# Shaping an antibody interface against ferredoxin

The target is ferredoxin: MGKYKLEHDRPNCIGCGACAAVCPEFWEMVEDGKSDIKGAPTRSDHWQEAEFDEKDFEGNKEAADACPVNVIHITNKETGEKVI

The starting antibody Fv, numbered sequentially along each chain, is: VH: DVQLQESGPSLVKPSQTLSLTCSVTGDTIGINAWSWIRKFPGNRLEYMGYVTAKDITNYNPSLKSRISITRDTSKNQYYLDLNSVTTEDTATYYCANGPLDYWGQGTLVTVSA VL: DIVLTQSPATLSVTPGNSVSLSCRASQSIISVLHWYQQKSHESPRLLIKYASQSMSGIPSRFRGRGRGTRFRLSINSVETEDFGMYFCQQTFRGSWTFGGGTKLEIK

Co-folded model of the target and the binder:
Amino acid sequence: MGKYKLEHDRPNCIGCGACAAVCPEFWEMVEDGKSDIKGAPTRSDHWQEAEFDEKDFEGNKEAADACPVNVIHITNKETGEKVI
Amino acid sequence: DVQLQESGPSLVKPSQTLSLTCSVTGDTIGINAWSWIRKFPGNRLEYMGYVTAKDITNYNPSLKSRISITRDTSKNQYYLDLNSVTTEDTATYYCANGPLDYWGQGTLVTVSA
Amino acid sequence: DIVLTQSPATLSVTPGNSVSLSCRASQSIISVLHWYQQKSHESPRLLIKYASQSMSGIPSRFRGRGRGTRFRLSINSVETEDFGMYFCQQTFRGSWTFGGGTKLEIK
């Protein structure tokens, strides 16, 4: 069970590639030109969701910061804080 | 095959609004992002902005007060409005999909009195 | 904004020879750089994504490489249909920007 929740508003992804460049362990570009969180299930609203621990915080935070449309969100599950 | 086609006036007077339409065939605009780009005389390209599947827009800051990109999913079209044009807005305007791997043919718009 | 500086501005080459086009970023864009070709009276055509990933249908003589701030597009054995403008573009951060272009012309 990861300390952080990672969410991707995939419908609004524009395919810039920045997230996959800064955090390739979690992010990849796929055939429709958008990014995926690797291995993450797709929700009924077409968002993707995964969890990660503190060791991956810097990489995923950098991916979210690089997103020009701000479609990557991180929540601290222990505190409820929306980091981004 | 995805095809994009720009349409609109080829001549616009200074201070008017430049309005262009992009008609898309071979794909539905309701599920992707769509872009406008322009090429100035002298071969300089400028990315103008995009609109996403949820009507989220992002505009080049140099144009932000003057630009509007909208869409009509029922017509499979999206639009560029550029307000208060000057002769410096003379360019060839292209529509393209979000990742810029499909482009329209381009339409030259001249801004002249 | 991230500035992309392309050099040379013009590159004259005899068909059959190989060339290399340069694009330098004002700050690291890791590998989030793309190359376009634009021939006279045509729209830009995406050749290479993410520094080195060739698009489907692009001849193998086109090869991209680079990471960080320095990128190159190589064209081995230039053919007559290759003449035209070449632009690099970054989509890593801020407003997306294009380089000023390199004109590839016949010597």

All structures and outcomes here are a model's predictions, untested by experiment.

## Light loops and their heavy neighbors

Q: Heavy I56 has no lasting contact, light V32 touches target G17, and light F92 covers target A18 and V22. What does heavy I56L with light V32L/F92M do?

A: Predicted affinity decreases sharply, so the start remains the incumbent, the best design so far. The model cannot place this mutant reliably, leaving the cause unclear.

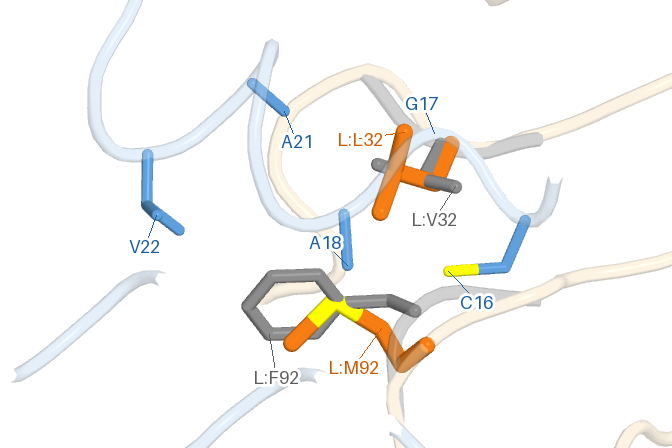
Light V32L/F92M is overlaid on the earlier pose near target G17, A18 and V22, with old side chains gray, new ones orange and target residues blue. Dashes in these pictures mark polar contacts in a single prediction; the text goes by what most predictions agree on, which may be fewer bonds.

Q: Light S31 grazes target A21. How does light S31P/F92Y fare?

A: By the model, it is much less likely to bind, and is dropped. Proline could constrain the loop, but no dependable pose exists to support that guess.

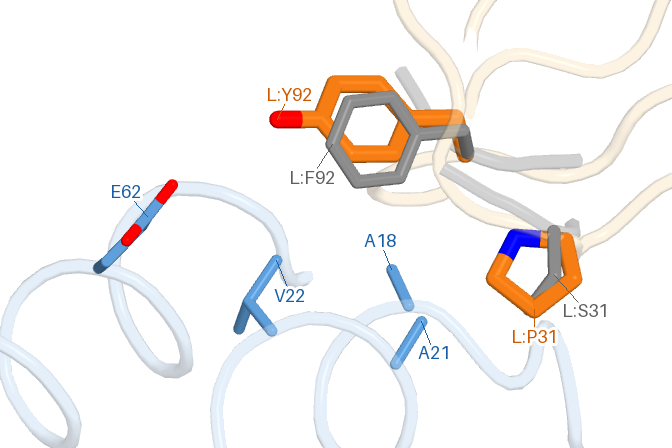
Light S31P/F92Y is overlaid near target A18, A21 and V22.

Q: Heavy N32 brushes target K34, and heavy A53 target P11 and N12. Light T91 hydrogen-bonds to the target C16 backbone, while light W96 meets target I14 and C16. What about heavy N32L/A53N with light T91D/W96F?

A: Predicted affinity decreases steeply and the incumbent stays. Placement is again uncertain, so no single change can be blamed.

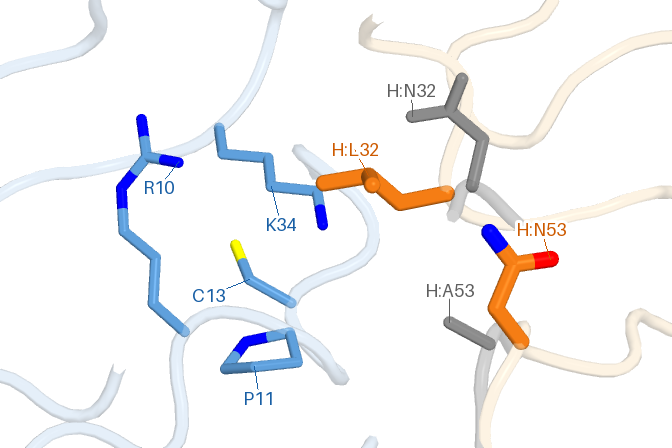
Heavy N32L/A53N is overlaid near target P11, C13 and K34.

## Around target I14 and the A18–V22 helix

Q: Heavy K54 forms a backbone hydrogen bond with target N12, and heavy P99 just reaches target I14. What follows from heavy N32L/K54E/P99I?

A: Predicted affinity increases, making this the incumbent. The pose shifts: heavy L32 meets target I14 and K34, heavy I99 target I14 and C16, and heavy E54 target P11. Light R67 gains a salt bridge to target E62. Covering the nonpolar target I14 plausibly helps, though the changes share the credit.

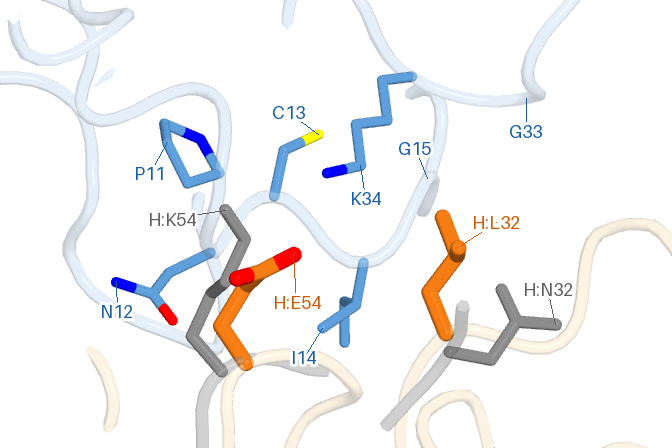
Heavy N32L/K54E appears near target P11, N12, I14 and K34, with the old binder overlaid on the new pose.

Q: Heavy T52 hydrogen-bonds to target N12, and light S31 now skims target E62. What happens with heavy T52F and light S31I?

A: This mutant is more likely to bind, by the model, and takes over. Heavy F52 lies across target N12, C13 and I14, while light I31 rests on target A21 and V22. Added nonpolar contact seems to outweigh the lost hydrogen bond and a lost salt bridge from light R93 to target D65.

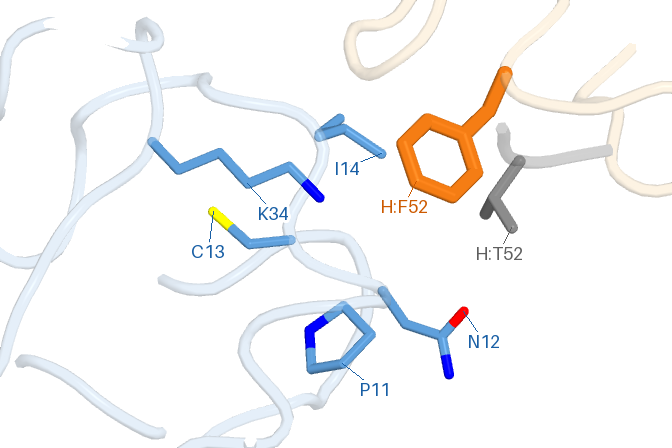
Heavy T52F is shown beside target N12, C13 and I14.

Q: Heavy G98 and light G94 lack stable contacts, while light V32 and T91 graze target A66 and P68, respectively. What comes of heavy G98I with light V32L/T91N/G94K?

A: Predicted affinity increases, and all these changes carry forward. Heavy I98 reaches target I14 and G15, light L32 covers target A18 and V22, and light K94 hydrogen-bonds to the target P68 backbone. Light N91 only brushes target C16. Longer side chains probably fill empty space. Light V32L also appeared in a rejected mutant, so context matters.

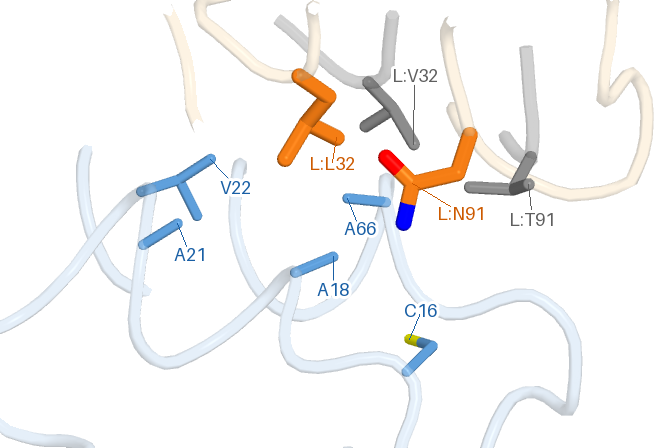
Light V32L/T91N is shown near target C16, A18 and V22.

Q: Heavy F52 spans target N12 to I14, and light I30 touches target V22 and E62. Light Y50 hydrogen-bonds to the backbone of target C16 and G17. How does heavy F52W with light I30R/Y50M compare?

A: A large decrease in predicted affinity leaves the incumbent in place. Light R30 forms a salt bridge with target E62, but light M50 lacks the hydroxyl for tyrosine's bonds. Heavy W52 trades target C13 for V69, and a backbone hydrogen bond between heavy A33 and target I14 disappears. These losses may outweigh the new charge pair.

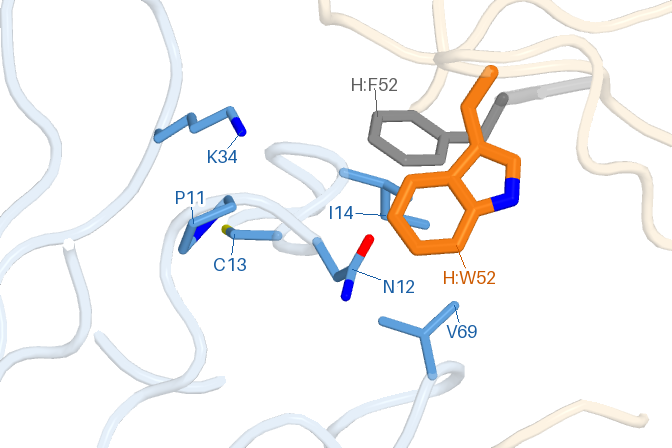
Heavy F52W is shown among target N12, I14 and V69.

## The rim near target N12 and A66

Q: Heavy A53 now makes no consistent contact, light F92 rests on target A66, and light I30 still meets target V22 and E62. What does heavy A53N with light I30V/F92Y bring?

A: The model rates it more likely to bind, so it becomes the incumbent. Light V30 keeps target V22, light Y92 keeps target A66, and heavy N53 grazes target N12. The gain may be indirect, as heavy I56 settles against target N12, and light K94 and W96 against target P68.

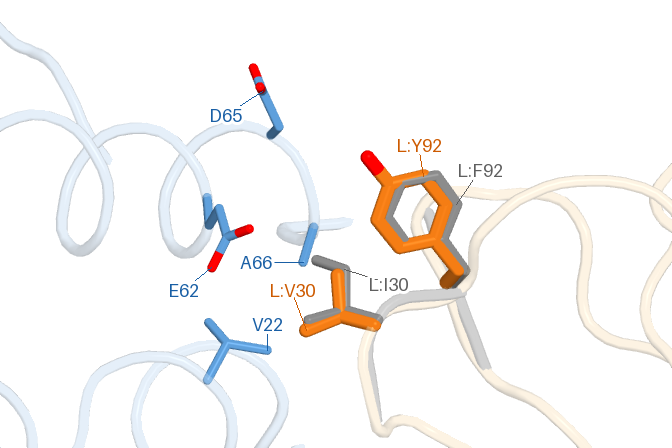
Light I30V/F92Y is shown near target V22, E62 and A66.

Q: Heavy F52 covers target N12 and I14, heavy I98 target I14 to C16, and light L32 target A18 and V22. What results from heavy F52T/I98G with light L32V?

A: Predicted affinity decreases greatly, and the mutant is discarded. Heavy T52 retains only target I14, light V32 only target A18, and heavy G98 nothing steady. The heavy A33 backbone bond goes too. These smaller residues probably leave gaps.

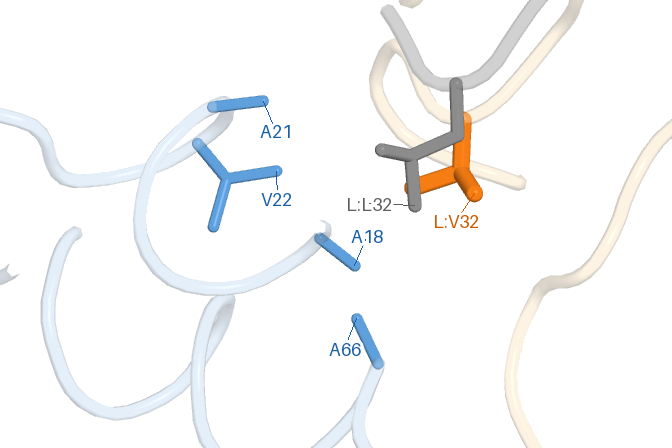
Light L32V is shown facing target A18, A21 and V22.

## The heavy loops between target N12 and K34

Q: Heavy L32 contacts target I14, G33 and K34. Light N91 skims target C16, A18 and A66, and light Y92 leans on target A66. What about heavy L32H/F52T with light N91T/Y92F?

A: Binding becomes far less likely, by the model, and the incumbent holds. Light F92 keeps target A66 and light T91 grazes it. Heavy H32 merely brushes target D32, heavy T52 misses target N12, and the heavy A33 bond breaks, suggesting a loosened heavy-chain grip.

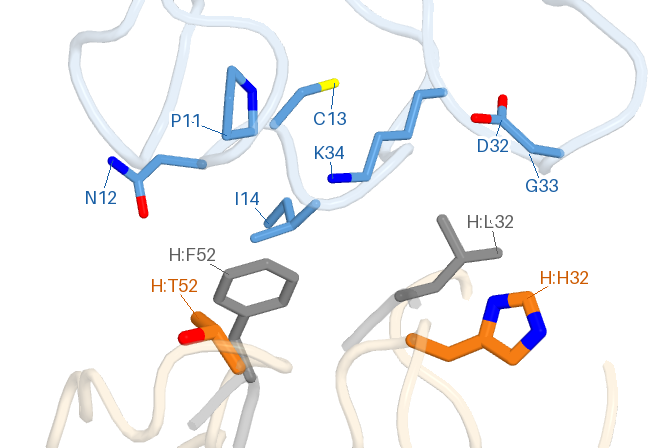
Heavy L32H/F52T is shown near target N12, I14, D32 and K34.

Q: Heavy L32 and I98 both touch target I14. Where does heavy L32F/I98G lead?

A: It leads to a steep decrease in predicted affinity and is rejected. Heavy F32 sits against target D32 and G33, heavy G98 loses touch, and the heavy A33 bond is lost. Uncovering target I14 at both positions is a likely cause.

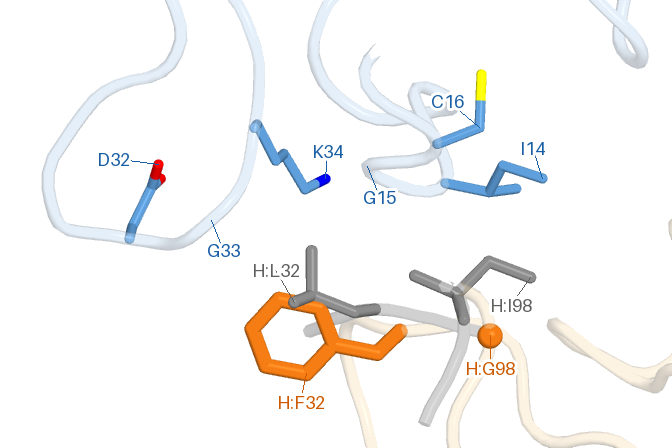
Heavy L32F/I98G is shown around target I14, G15, D32 and G33.

Q: Heavy Y50 and F52 also touch target I14, while light Y92 meets target A66. How does heavy Y50P/F52Y with light Y92E do?

A: The model finds it much less likely to bind, so nothing carries forward. Heavy Y52 adds hydrogen bonds to target K34 and the P11 backbone, but heavy P50 loses contact. Light E92 only skims target D65 and A66, and light R93 loses its backbone bonds to both. Repulsion between light E92 and acidic target D65 may contribute.

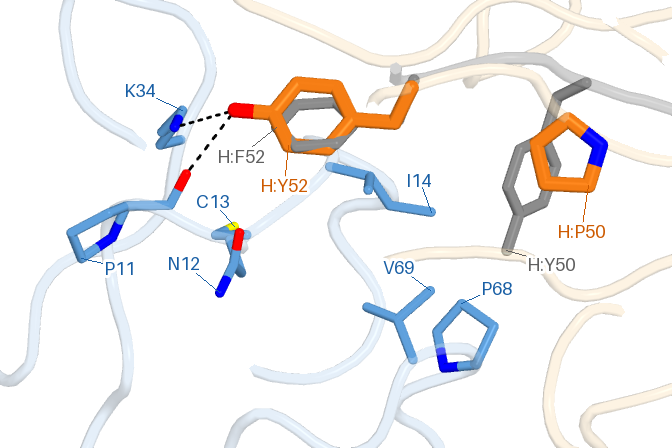
Heavy Y50P/F52Y is shown near target P11, I14 and K34.

Q: Heavy I99 rests on target C16, and heavy L32 on target I14, G33 and K34. What does heavy L32F/I99L do?

A: Predicted affinity decreases, and the incumbent stays. Heavy L99 keeps target C16, whereas heavy F32 just grazes target D32 and G33, and the heavy A33 bond vanishes. A poorly fitting ring is the likelier cause, though it is not tested alone.

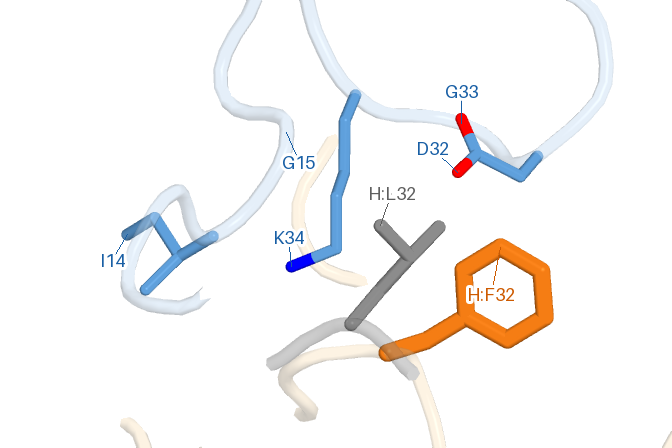
Heavy L32F is shown near target I14, D32 and G33.

Q: Heavy I31 brushes target C13, D32 and K34, and heavy N53 target N12. Their neighbors, heavy L32 and F52, touch target I14. What follows from heavy I31Y/L32Y/F52L/N53Y?

A: Predicted affinity decreases a great deal, ruling out this mutant. Heavy L52 keeps target N12 and I14, heavy Y53 hydrogen-bonds to the target P11 backbone, and heavy Y31 grazes target K34. Heavy Y32 swaps its partners for target D32, and the heavy A33 bond fails. Again, a ring seems ill-suited to heavy position 32.

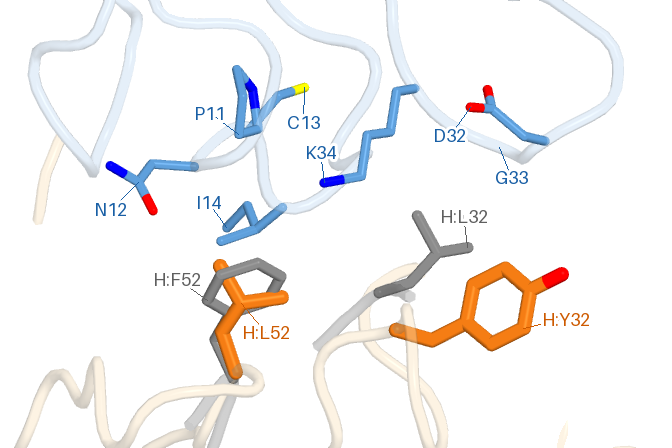
Heavy L32Y/F52L is shown near target N12, I14 and D32.

Q: Heavy F52 and N53 lie by target N12, while light Y50 hydrogen-bonds to the target C16 backbone and touches target A21. What happens with heavy F52Q/N53G and light Y50L?

A: By the model, this mutant is far less likely to bind, and the incumbent is kept. Heavy Q52 and G53 make no lasting contact, light L50 touches target A18 without a hydrogen bond, and the heavy A33 bond is lost. Removing aromatic anchors from both chains probably unseats the binder.

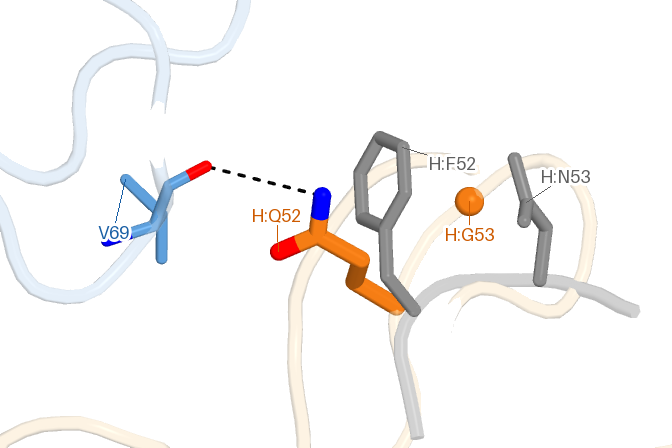
Heavy F52Q/N53G appears with target V69, with the old binder overlaid on the new pose.

## The whole interface

The best design carries heavy N32L/T52F/A53N/K54E/G98I/P99I and light I30V/S31I/V32L/T91N/F92Y/G94K. It is confidently placed, with predicted affinity far above the start: VH: DVQLQESGPSLVKPSQTLSLTCSVTGDTIGILAWSWIRKFPGNRLEYMGYVFNEDITNYNPSLKSRISITRDTSKNQYYLDLNSVTTEDTATYYCANIILDYWGQGTLVTVSA VL: DIVLTQSPATLSVTPGNSVSLSCRASQSIVILLHWYQQKSHESPRLLIKYASQSMSGIPSRFRGRGRGTRFRLSINSVETEDFGMYFCQQNYRKSWTFGGGTKLEIK

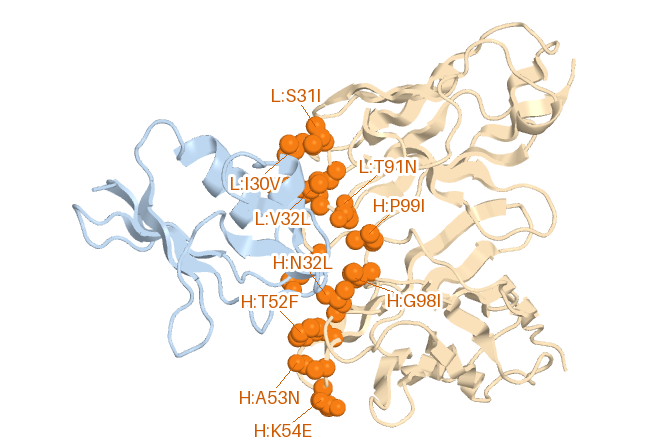
The final complex shows the target in pale blue, the binder in pale orange and side chains that differ from the start as orange spheres.

The predictions favor a nonpolar enclosure around target I14 to C16, built from heavy L32, Y50, F52, I98 and I99, with heavy A33 bonding to the target I14 backbone. Target A18, A21 and V22 suit aliphatic side chains at light positions 30 to 32. Polar anchors mostly address the target's backbone: light Y50 at C16, light R93 at D65 and A66, and light K94 at P68. Light Y92 and W96 add aromatic contact with target A66 and P68, respectively.

Although no change is tested alone, the predictions argue against rings at heavy 32, small or polar replacements for heavy F52, glycine at heavy 98, an acid at light 92, and removing either chain's Y50. A new salt bridge or hydrogen bond is not expected to make up for losing this close fit.